Scientist: The target is caspase-10 isoform X2: MSSRNQSWIFGPEDNGREKLRRRLLSIDSNLGDLEVQKLKFLCRDFVPHKKLEKASSALDIFDHLINEELLSEEDTFLLAELLYIMKQNSLLRHLGYTKEQVKGLLPTRKQVSPFRL

The starting nanobody, numbered sequentially like the target, is: EVQLVESGGGLVQAGGSLGLSCSASGLDIENSAMGWYRQAPGKQREFVARIYRRGLQFYADTVKGRFTISRDNAKNTVYLQMNSLKPEDTAVYYCSSIQGGGAVYWGQGTLVTVSS

Predicted complex (target, then binder):
């Protein structure tokens, strides 16, 4: 883990973003190359293809989701869906969800989410 | 206190159209994933549509092309426009808000009945 970029984290008021980043780092540490490829596949409809091709870690993909405003401290459910589809249920607790909550909010077998693959 | 209030339900003939609204208070819909679910009598609640912060929209296959989710952040209101309605769309429709950190809020529901 590299040291902080002090020019980017200067400011005590950014506690919410820092908390999100720490949770994302913890999630990333449990995702290997196979999971990164699954994330790339699942995110093809809402992250530009060129950015997905260059991504080498889950953190790169998470950063793209933040830049697209699909991931923030206030709204983490898209990431929760991705983790659930990938069978990474133990990581949902880092976002405050249980497996049962996420399952109850996803389409049934007859309904198709954008993540049906 | 968070409150979601659905409106616009009613009786409509098959092939018709109906617009639902969900007024939110106690939260800012711009900052959360908003959705519509429905429950027919004797059945489990099922997903209909979801809209994310940047306007990314997801639909159940059974409603794709017929239903449109949208929102008006200034009115703090989410909409579901339902076109080409079928009798199998008959259900109580619920608005939902999914918060970061795991809290999920539900409205009381509005009944939509589609007659053949």
């Amino acid at each position: 883990m590299s040291s902080r970029n002090q020019s980017w984290i200067f400011g005590p008021e950014d506690n919410g973003r820092e908390k999100l980043r720490r949770r994302l780092l913890s999630i990333d540490s449990n995702l290997g190359d196979l999971e990164v490829q699954k994330l790339k596949f699942l995110c093809r409809d809402f992250v530009p293809h060129k950015k997905l091709e260059k991504a080498s870690s889950a953190l790169d993909i998470f950063d793209h989701l933040i830049n697209e405003e699909l991931l923030s401290e206030e709204d983490t459910f898209l990431l929760a869906e991705l983790l659930y589809i990938m069978k990474q249920n133990s990581l949902l607790r880092h976002l405050g969800y249980t497996k049962e909550q996420v399952k109850g909010l996803l389409p049934t077998r007859k309904q198709v989410s954008p993540f049906r693959l | 206190e968070v409150q979601l209030v659905e409106s616009g339900g009613g009786l409509v003939q098959a092939g018709g159209s109906l617009g639902l609204s969900c007024s939110a208070s106690g939260l800012d819909i711009e900052n959360s994933a908003m959705g519509w679910y429905r429950q027919a009598p004797g059945k489990q609640r099922e997903f209909v549509a979801r809209i994310y912060r940047r306007g990314l929209q997801f639909y159940a296959d059974t409603v794709k092309g017929r239903f449109t989710i949208s929102r008006d952040n200034a009115k703090n209101t989410v909409y579901l426009q339902m076109n080409s309605l079928k009798p199998e769309d008959t259900a109580v429709y619920y608005c939902s808000s999914i918060q970061g950190g795991g809290a999920v809020y539900w409205g009381q529901g509005t009944l939509v009945t589609v007659s053949s």

Colleague: All structures and outcomes here are computed predictions, plausible but unconfirmed by measurement.

Scientist: What does mutating the binder's glutamine 57 to threonine do?

Colleague: Gln57, in CDR2, has no lasting contact with the target. The mutation is predicted to strengthen binding, so this variant becomes the incumbent, the design to build on. Thr57 has no steady partner either, so contacts don't explain the gain.

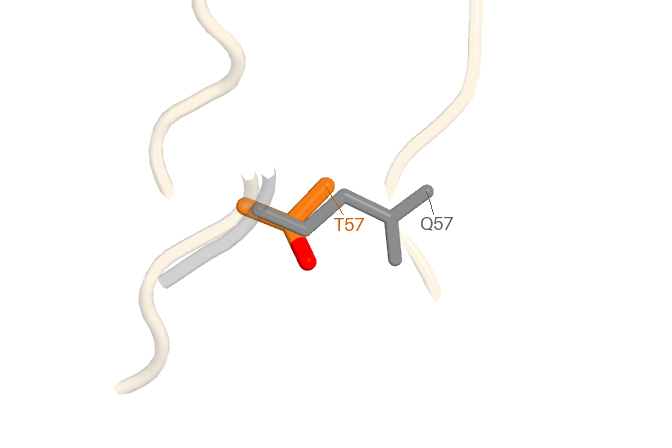
Glutamine 57 to threonine, with the old side chain gray and the new orange; target residues, blue in other close-ups, are too distant to appear. Each close-up shows one of several predicted models, with close polar atoms joined by dashes; only those that persist from model to model count as bonds in the text.

Scientist: And serine 32 to leucine, in CDR1?

Colleague: Ser32 grazes target Asp75. This variant is expected to be a far weaker binder and is dropped. It has no reliable placement on the target, perhaps because leucine's bulk disturbs the loop.

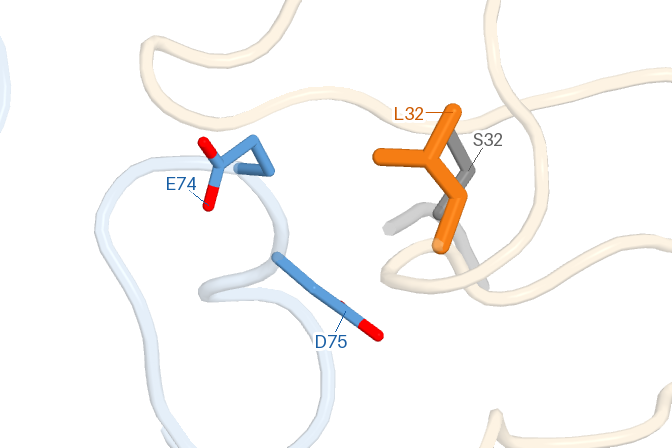
Serine 32 to leucine, beside target Glu74 and Asp75.

Scientist: What about serine 32 to asparagine, phenylalanine 58 to tyrosine and isoleucine 98 to proline?

Colleague: Ser32 and Phe58 brush target Asp75 and Glu81 respectively, while Ile98 in CDR3 rests against target Phe77, Tyr97 and Leu105. The trio is predicted to weaken binding greatly, so the incumbent stays. No convincing complex forms, and no single mutation can be blamed.

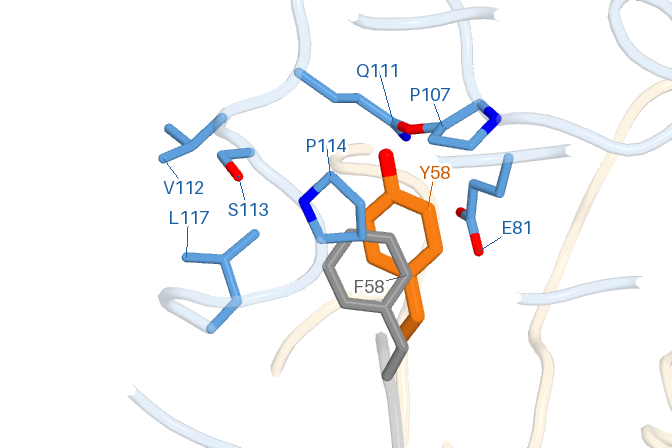
Phenylalanine 58 to tyrosine, near target Glu81, Pro107 and Pro114.

Scientist: And phenylalanine 58 to lysine?

Colleague: This CDR2 ring only skims target Glu81. Lysine is predicted to strengthen binding and is kept. It forms a salt bridge with that glutamate and lies against target Ser113, while binder Tyr52 and Leu56 gain contact with target Phe115. A positive charge probably suits this acidic spot better than a ring.

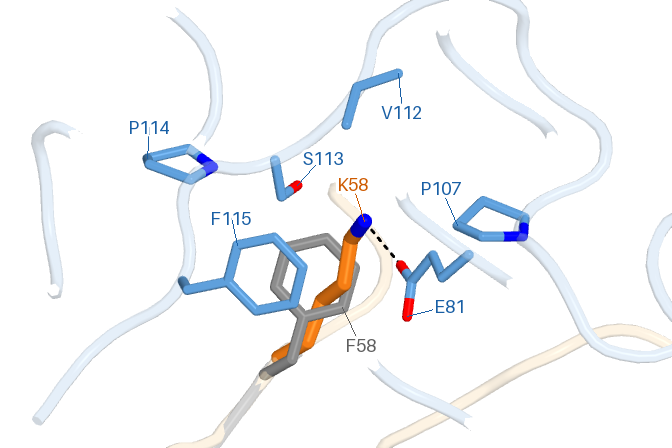
Phenylalanine 58 to lysine, with target Glu81, Ser113 and Phe115.

Scientist: What of aspartate 28 to threonine, arginine 53 to serine and isoleucine 98 to proline?

Colleague: Asp28 has no steady partner, Arg53 makes a salt bridge and a hydrogen bond with target Glu69, and Ile98 covers target Phe77, Tyr97 and Leu105. The variant is expected to be a stronger binder, and all three carry forward. Ser53 loses the bridge but still bonds to that glutamate's backbone, and Pro98 covers the same hydrophobic patch. The source of the gain is unclear.

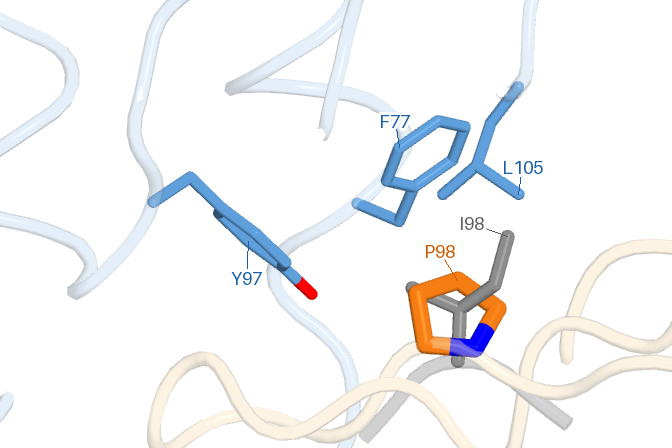
Isoleucine 98 to proline, against target Phe77, Tyr97 and Leu105.

Scientist: How about leucine 56 to phenylalanine, proline 98 to leucine and glycine 102 to arginine?

Colleague: Leu56 nestles among target residues including Phe46, Leu70, Leu78 and Phe115. Pro98 sits on its patch, and Gly102's backbone bonds to target Gln101. A much weaker binder is expected, so none is kept. The nanobody finds no dependable position; all three residues grow, so crowding is plausible.

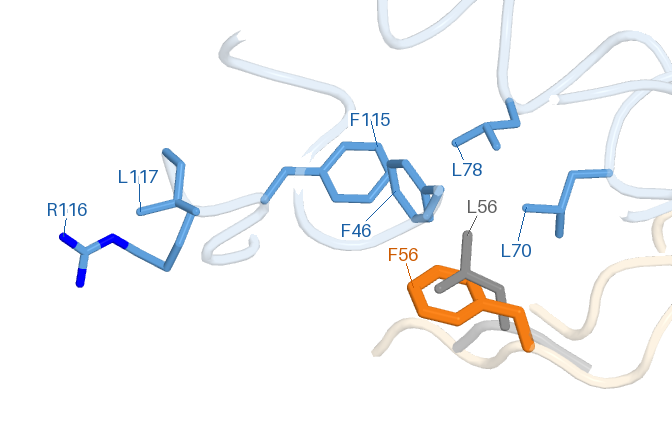
Leucine 56 to phenylalanine, among target Phe46, Leu70, Leu78 and Phe115.

Scientist: And tyrosine 52 to proline with arginine 54 to aspartate, in CDR2?

Colleague: Tyr52 touches target Leu78 and Phe115 and hydrogen-bonds to Glu81; Arg54 forms a salt bridge with target Glu68. The pair is predicted to weaken binding sharply and is discarded. No trustworthy pose emerges. Losing the ring could matter, as could facing acid with acid.

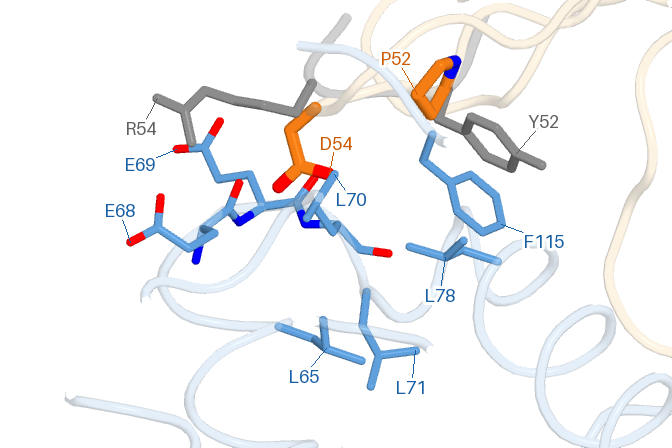
Tyrosine 52 to proline and arginine 54 to aspartate, overlaid on the earlier pose near target Glu68, Glu69, Leu78 and Phe115.

Scientist: What about serine 32 to histidine, glycine 100 to proline and glycine 102 to serine?

Colleague: Ser32 grazes target Asp75, and the CDR3 glycines bond through their backbones to target Glu74 and Gln101 respectively. This is expected to be a weaker binder, leaving the incumbent in place. Pro100 meets target Gly96 and Tyr97 instead of Glu74, while binder Pro98 and Gln99 lose contacts with that tyrosine. CDR3 may be rearranging unfavorably.

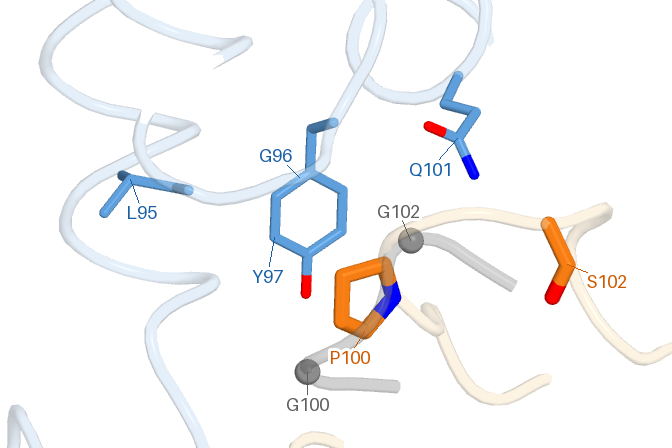
Glycine 100 to proline and glycine 102 to serine, with the old binder overlaid on the new pose near target Gly96, Tyr97 and Gln101.

Scientist: And asparagine 31 to glycine, arginine 50 to tyrosine and glycine 55 to histidine?

Colleague: Asn31 touches target Glu74, and Gly55 skims target Arg116. Arg50 engages the target's Phe77, Glu81 and Leu105 backbone. Together the mutations are predicted to weaken binding and are dropped. Tyr50 retains only the phenylalanine contact, so the lost salt bridge and hydrogen bond are suspects, though not isolated.

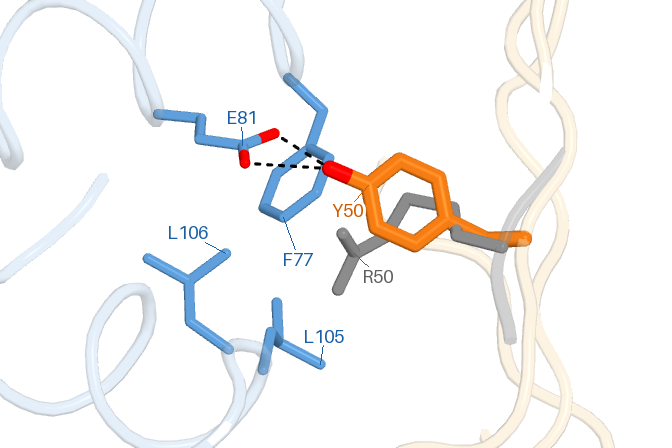
Arginine 50 to tyrosine, with target Phe77, Glu81 and Leu105.

Scientist: What follows from asparagine 31 to lysine with glycine 101 to asparagine?

Colleague: Asn31 leans on target Glu74, and Gly101 brushes target Leu95 and Gly96. A stronger binder is expected, making this the incumbent. Both positions keep similar contacts, but binder Gly100 gains backbone hydrogen bonds to target Arg23 and Thr76. Those may help, as may lysine's charge near an acidic loop.

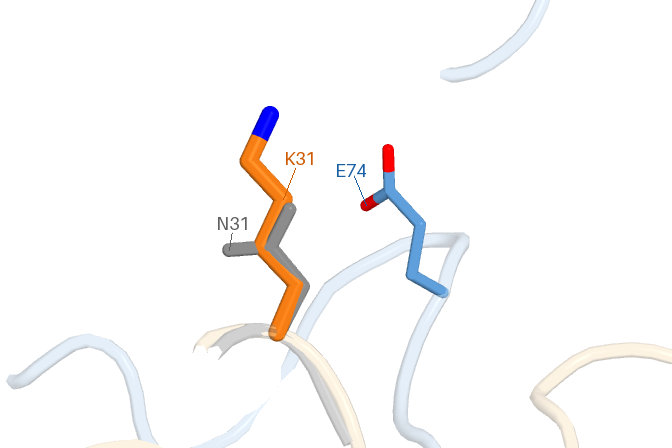
Asparagine 31 to lysine, beside target Glu74.

Scientist: And arginine 50 to lysine, threonine 57 to lysine and glycine 100 to glutamate?

Colleague: Arg50 holds target Phe77, Glu81 and Leu105. Thr57 now pairs backbones with target Arg116, and Gly100 bonds to target Arg23, Glu74 and Thr76. The set is predicted to weaken binding severely and is rejected. No credible pose remains. Lysine may not reproduce arginine's bonding, and glutamate may be repelled by nearby acids.

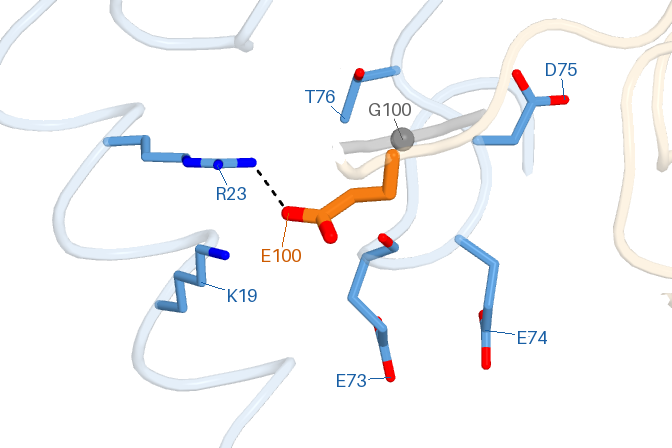
Glycine 100 to glutamate, near target Arg23, Glu74, Asp75 and Thr76.

Scientist: What does glycine 100 to proline do alone?

Colleague: Gly100 has those same backbone bonds. The variant is expected to be a weaker binder, so glycine stays. Pro100 rests on target Glu74 without them, although binder Lys31 gains a salt bridge there. Proline's rigidity and missing amide hydrogen probably cost the bonds.

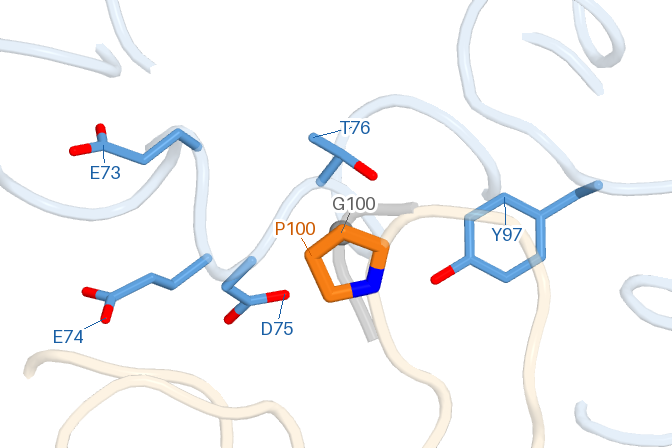
Glycine 100 to proline, near target Glu74, Thr76 and Tyr97.

Scientist: And tyrosine 59 to aspartate, glycine 100 to proline and glycine 102 to valine?

Colleague: Tyr59 grazes target Ser113, Gly100 bonds as before, and Gly102's backbone bonds to target Leu95 and Gln101. The combination is predicted to strengthen binding and becomes the incumbent. Asp59 lightly touches target Arg116, Pro100 rests on target Glu74, and Val102 keeps the glutamine bond. Binder Asn101 also gains a backbone bond to target Gly96. Since proline alone is unfavorable, one or both companions apparently compensate, perhaps by reseating CDR3.

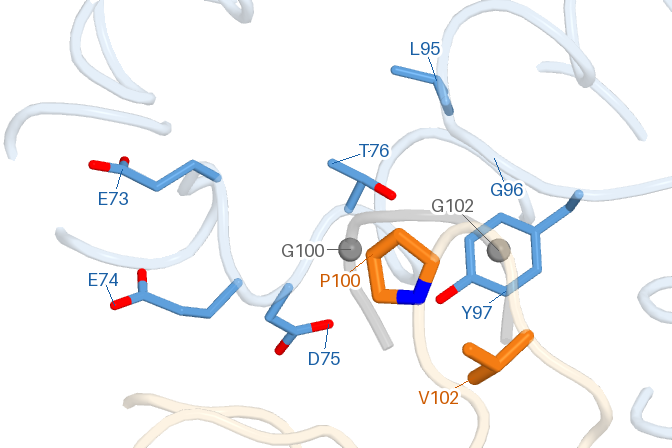
Glycine 100 to proline and glycine 102 to valine, with target Glu74, Leu95 and Gly96.

Scientist: How about leucine 56 to lysine?

Colleague: Leu56 contacts target Phe46, Leu70, Leu78, Phe115 and Leu117. Predicted binding is about unchanged, and leucine stays. Lys56 keeps only target Leu70, but the pose shifts, and binder Ser53 and Arg54 reach target Asp75 and Ser72 respectively, possibly offsetting the loss.

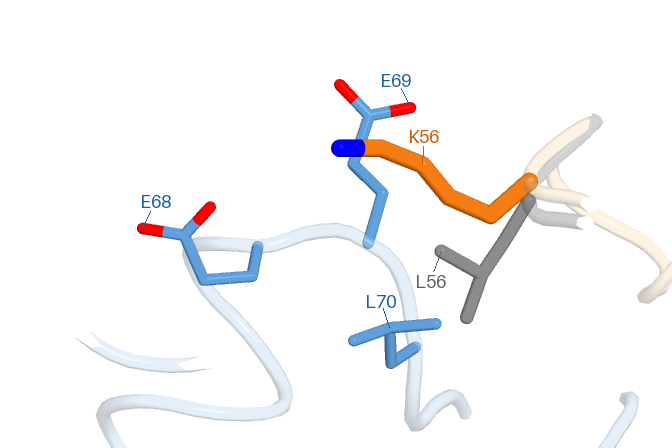
Leucine 56 to lysine, with the old binder overlaid on the new pose near target Glu68, Glu69 and Leu70.

Scientist: And alanine 103 to leucine, in CDR3?

Colleague: Ala103 just reaches target Gln101. Leucine is predicted to weaken binding and is not kept. It adds no contact, while binder Pro98 and Pro100 lose target Tyr97 and Glu74 respectively, and binder Lys64 nears the like-charged target Arg116. The extra bulk may displace the loop.

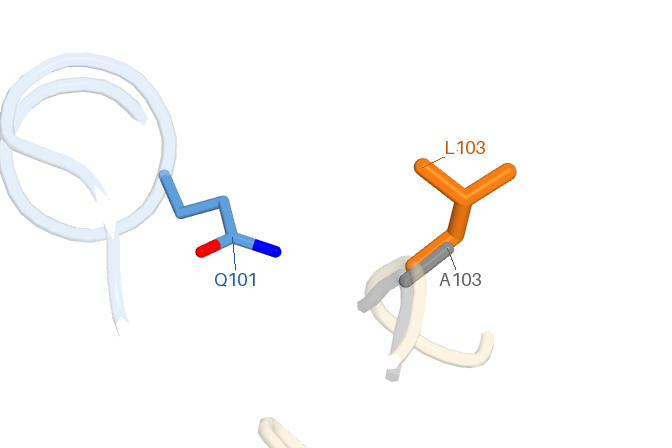
Alanine 103 to leucine, beside target Gln101.

Scientist: What about asparagine 101 to tyrosine?

Colleague: Asn101 pairs backbones with target Gly96. The variant is expected to bind about equally, so the incumbent stands. Tyr101 keeps that bond and adds packing and hydrogen bonds with target Arg23 and His94. Why these bring no benefit is unclear.

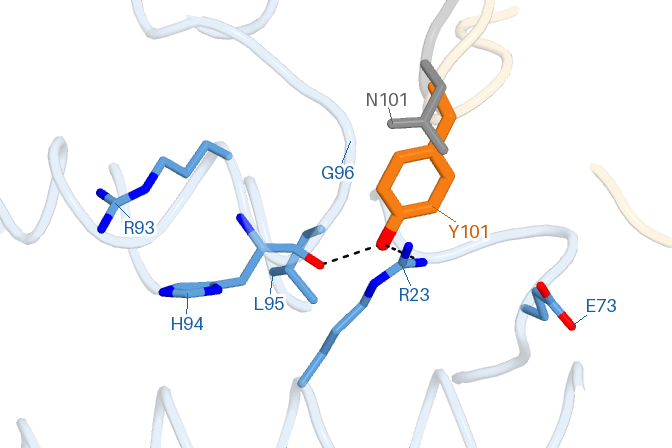
Asparagine 101 to tyrosine, with target Arg23, His94, Leu95 and Gly96.

Scientist: And glycine 55 to asparagine, in CDR2?

Colleague: Gly55 skims target Arg116. Little change in binding is predicted, and glycine remains. Asn55 only brushes target Arg116 and Leu117, probably too lightly to matter.

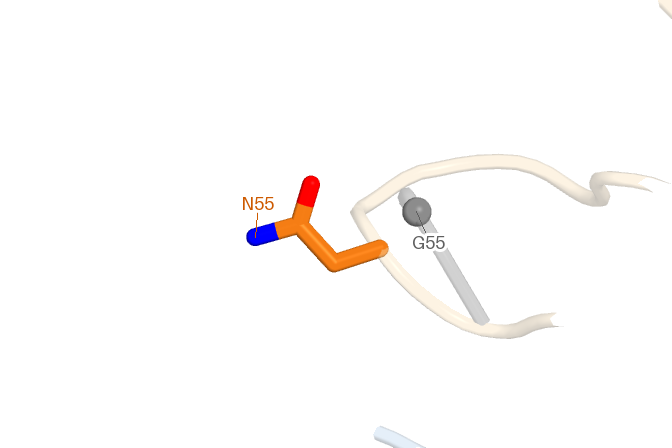
Glycine 55 to asparagine, with no target residue near enough to draw.

Scientist: Which design comes out best?

Colleague: The incumbent carrying Thr28, Lys31, Ser53, Thr57, Lys58, Asp59, Pro98, Pro100, Asn101 and Val102, expected to be a far stronger binder than the start: EVQLVESGGGLVQAGGSLGLSCSASGLTIEKSAMGWYRQAPGKQREFVARIYSRGLTKDADTVKGRFTISRDNAKNTVYLQMNSLKPEDTAVYYCSSPQPNVAVYWGQGTLVTVSS

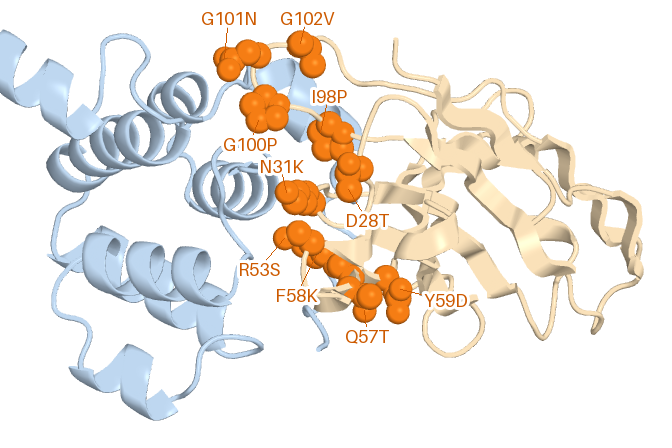
The final complex, with the target pale blue, the binder pale orange and side chains differing from the start as orange spheres.

Scientist: So what does this target want from a binder?

Colleague: The predictions favor positive and hydrogen-bonding side chains around target Glu81, supplied by binder Arg50, Tyr52 and Lys58, with binder Arg54 facing target Glu68. Of these, only Lys58 is supported by a single mutation. They also favor nonpolar cover for target Phe77, Tyr97 and Leu105 from binder Pro98, helped at that leucine by Tyr37, Val104 and Trp106. Binder Leu56 fills another hydrophobic patch, though lysine is tolerated.

CDR3 appears to depend on backbone fit, so its mutations are best judged together, and extra contacts alone need not help. The predictions disfavor leucine at binder positions 32 and 103, and proline at 100 by itself. Less certainly, since those mutations come in groups, they disfavor replacing Arg50 or Tyr52, or placing acids at binder positions 54 and 100, opposite the target's own.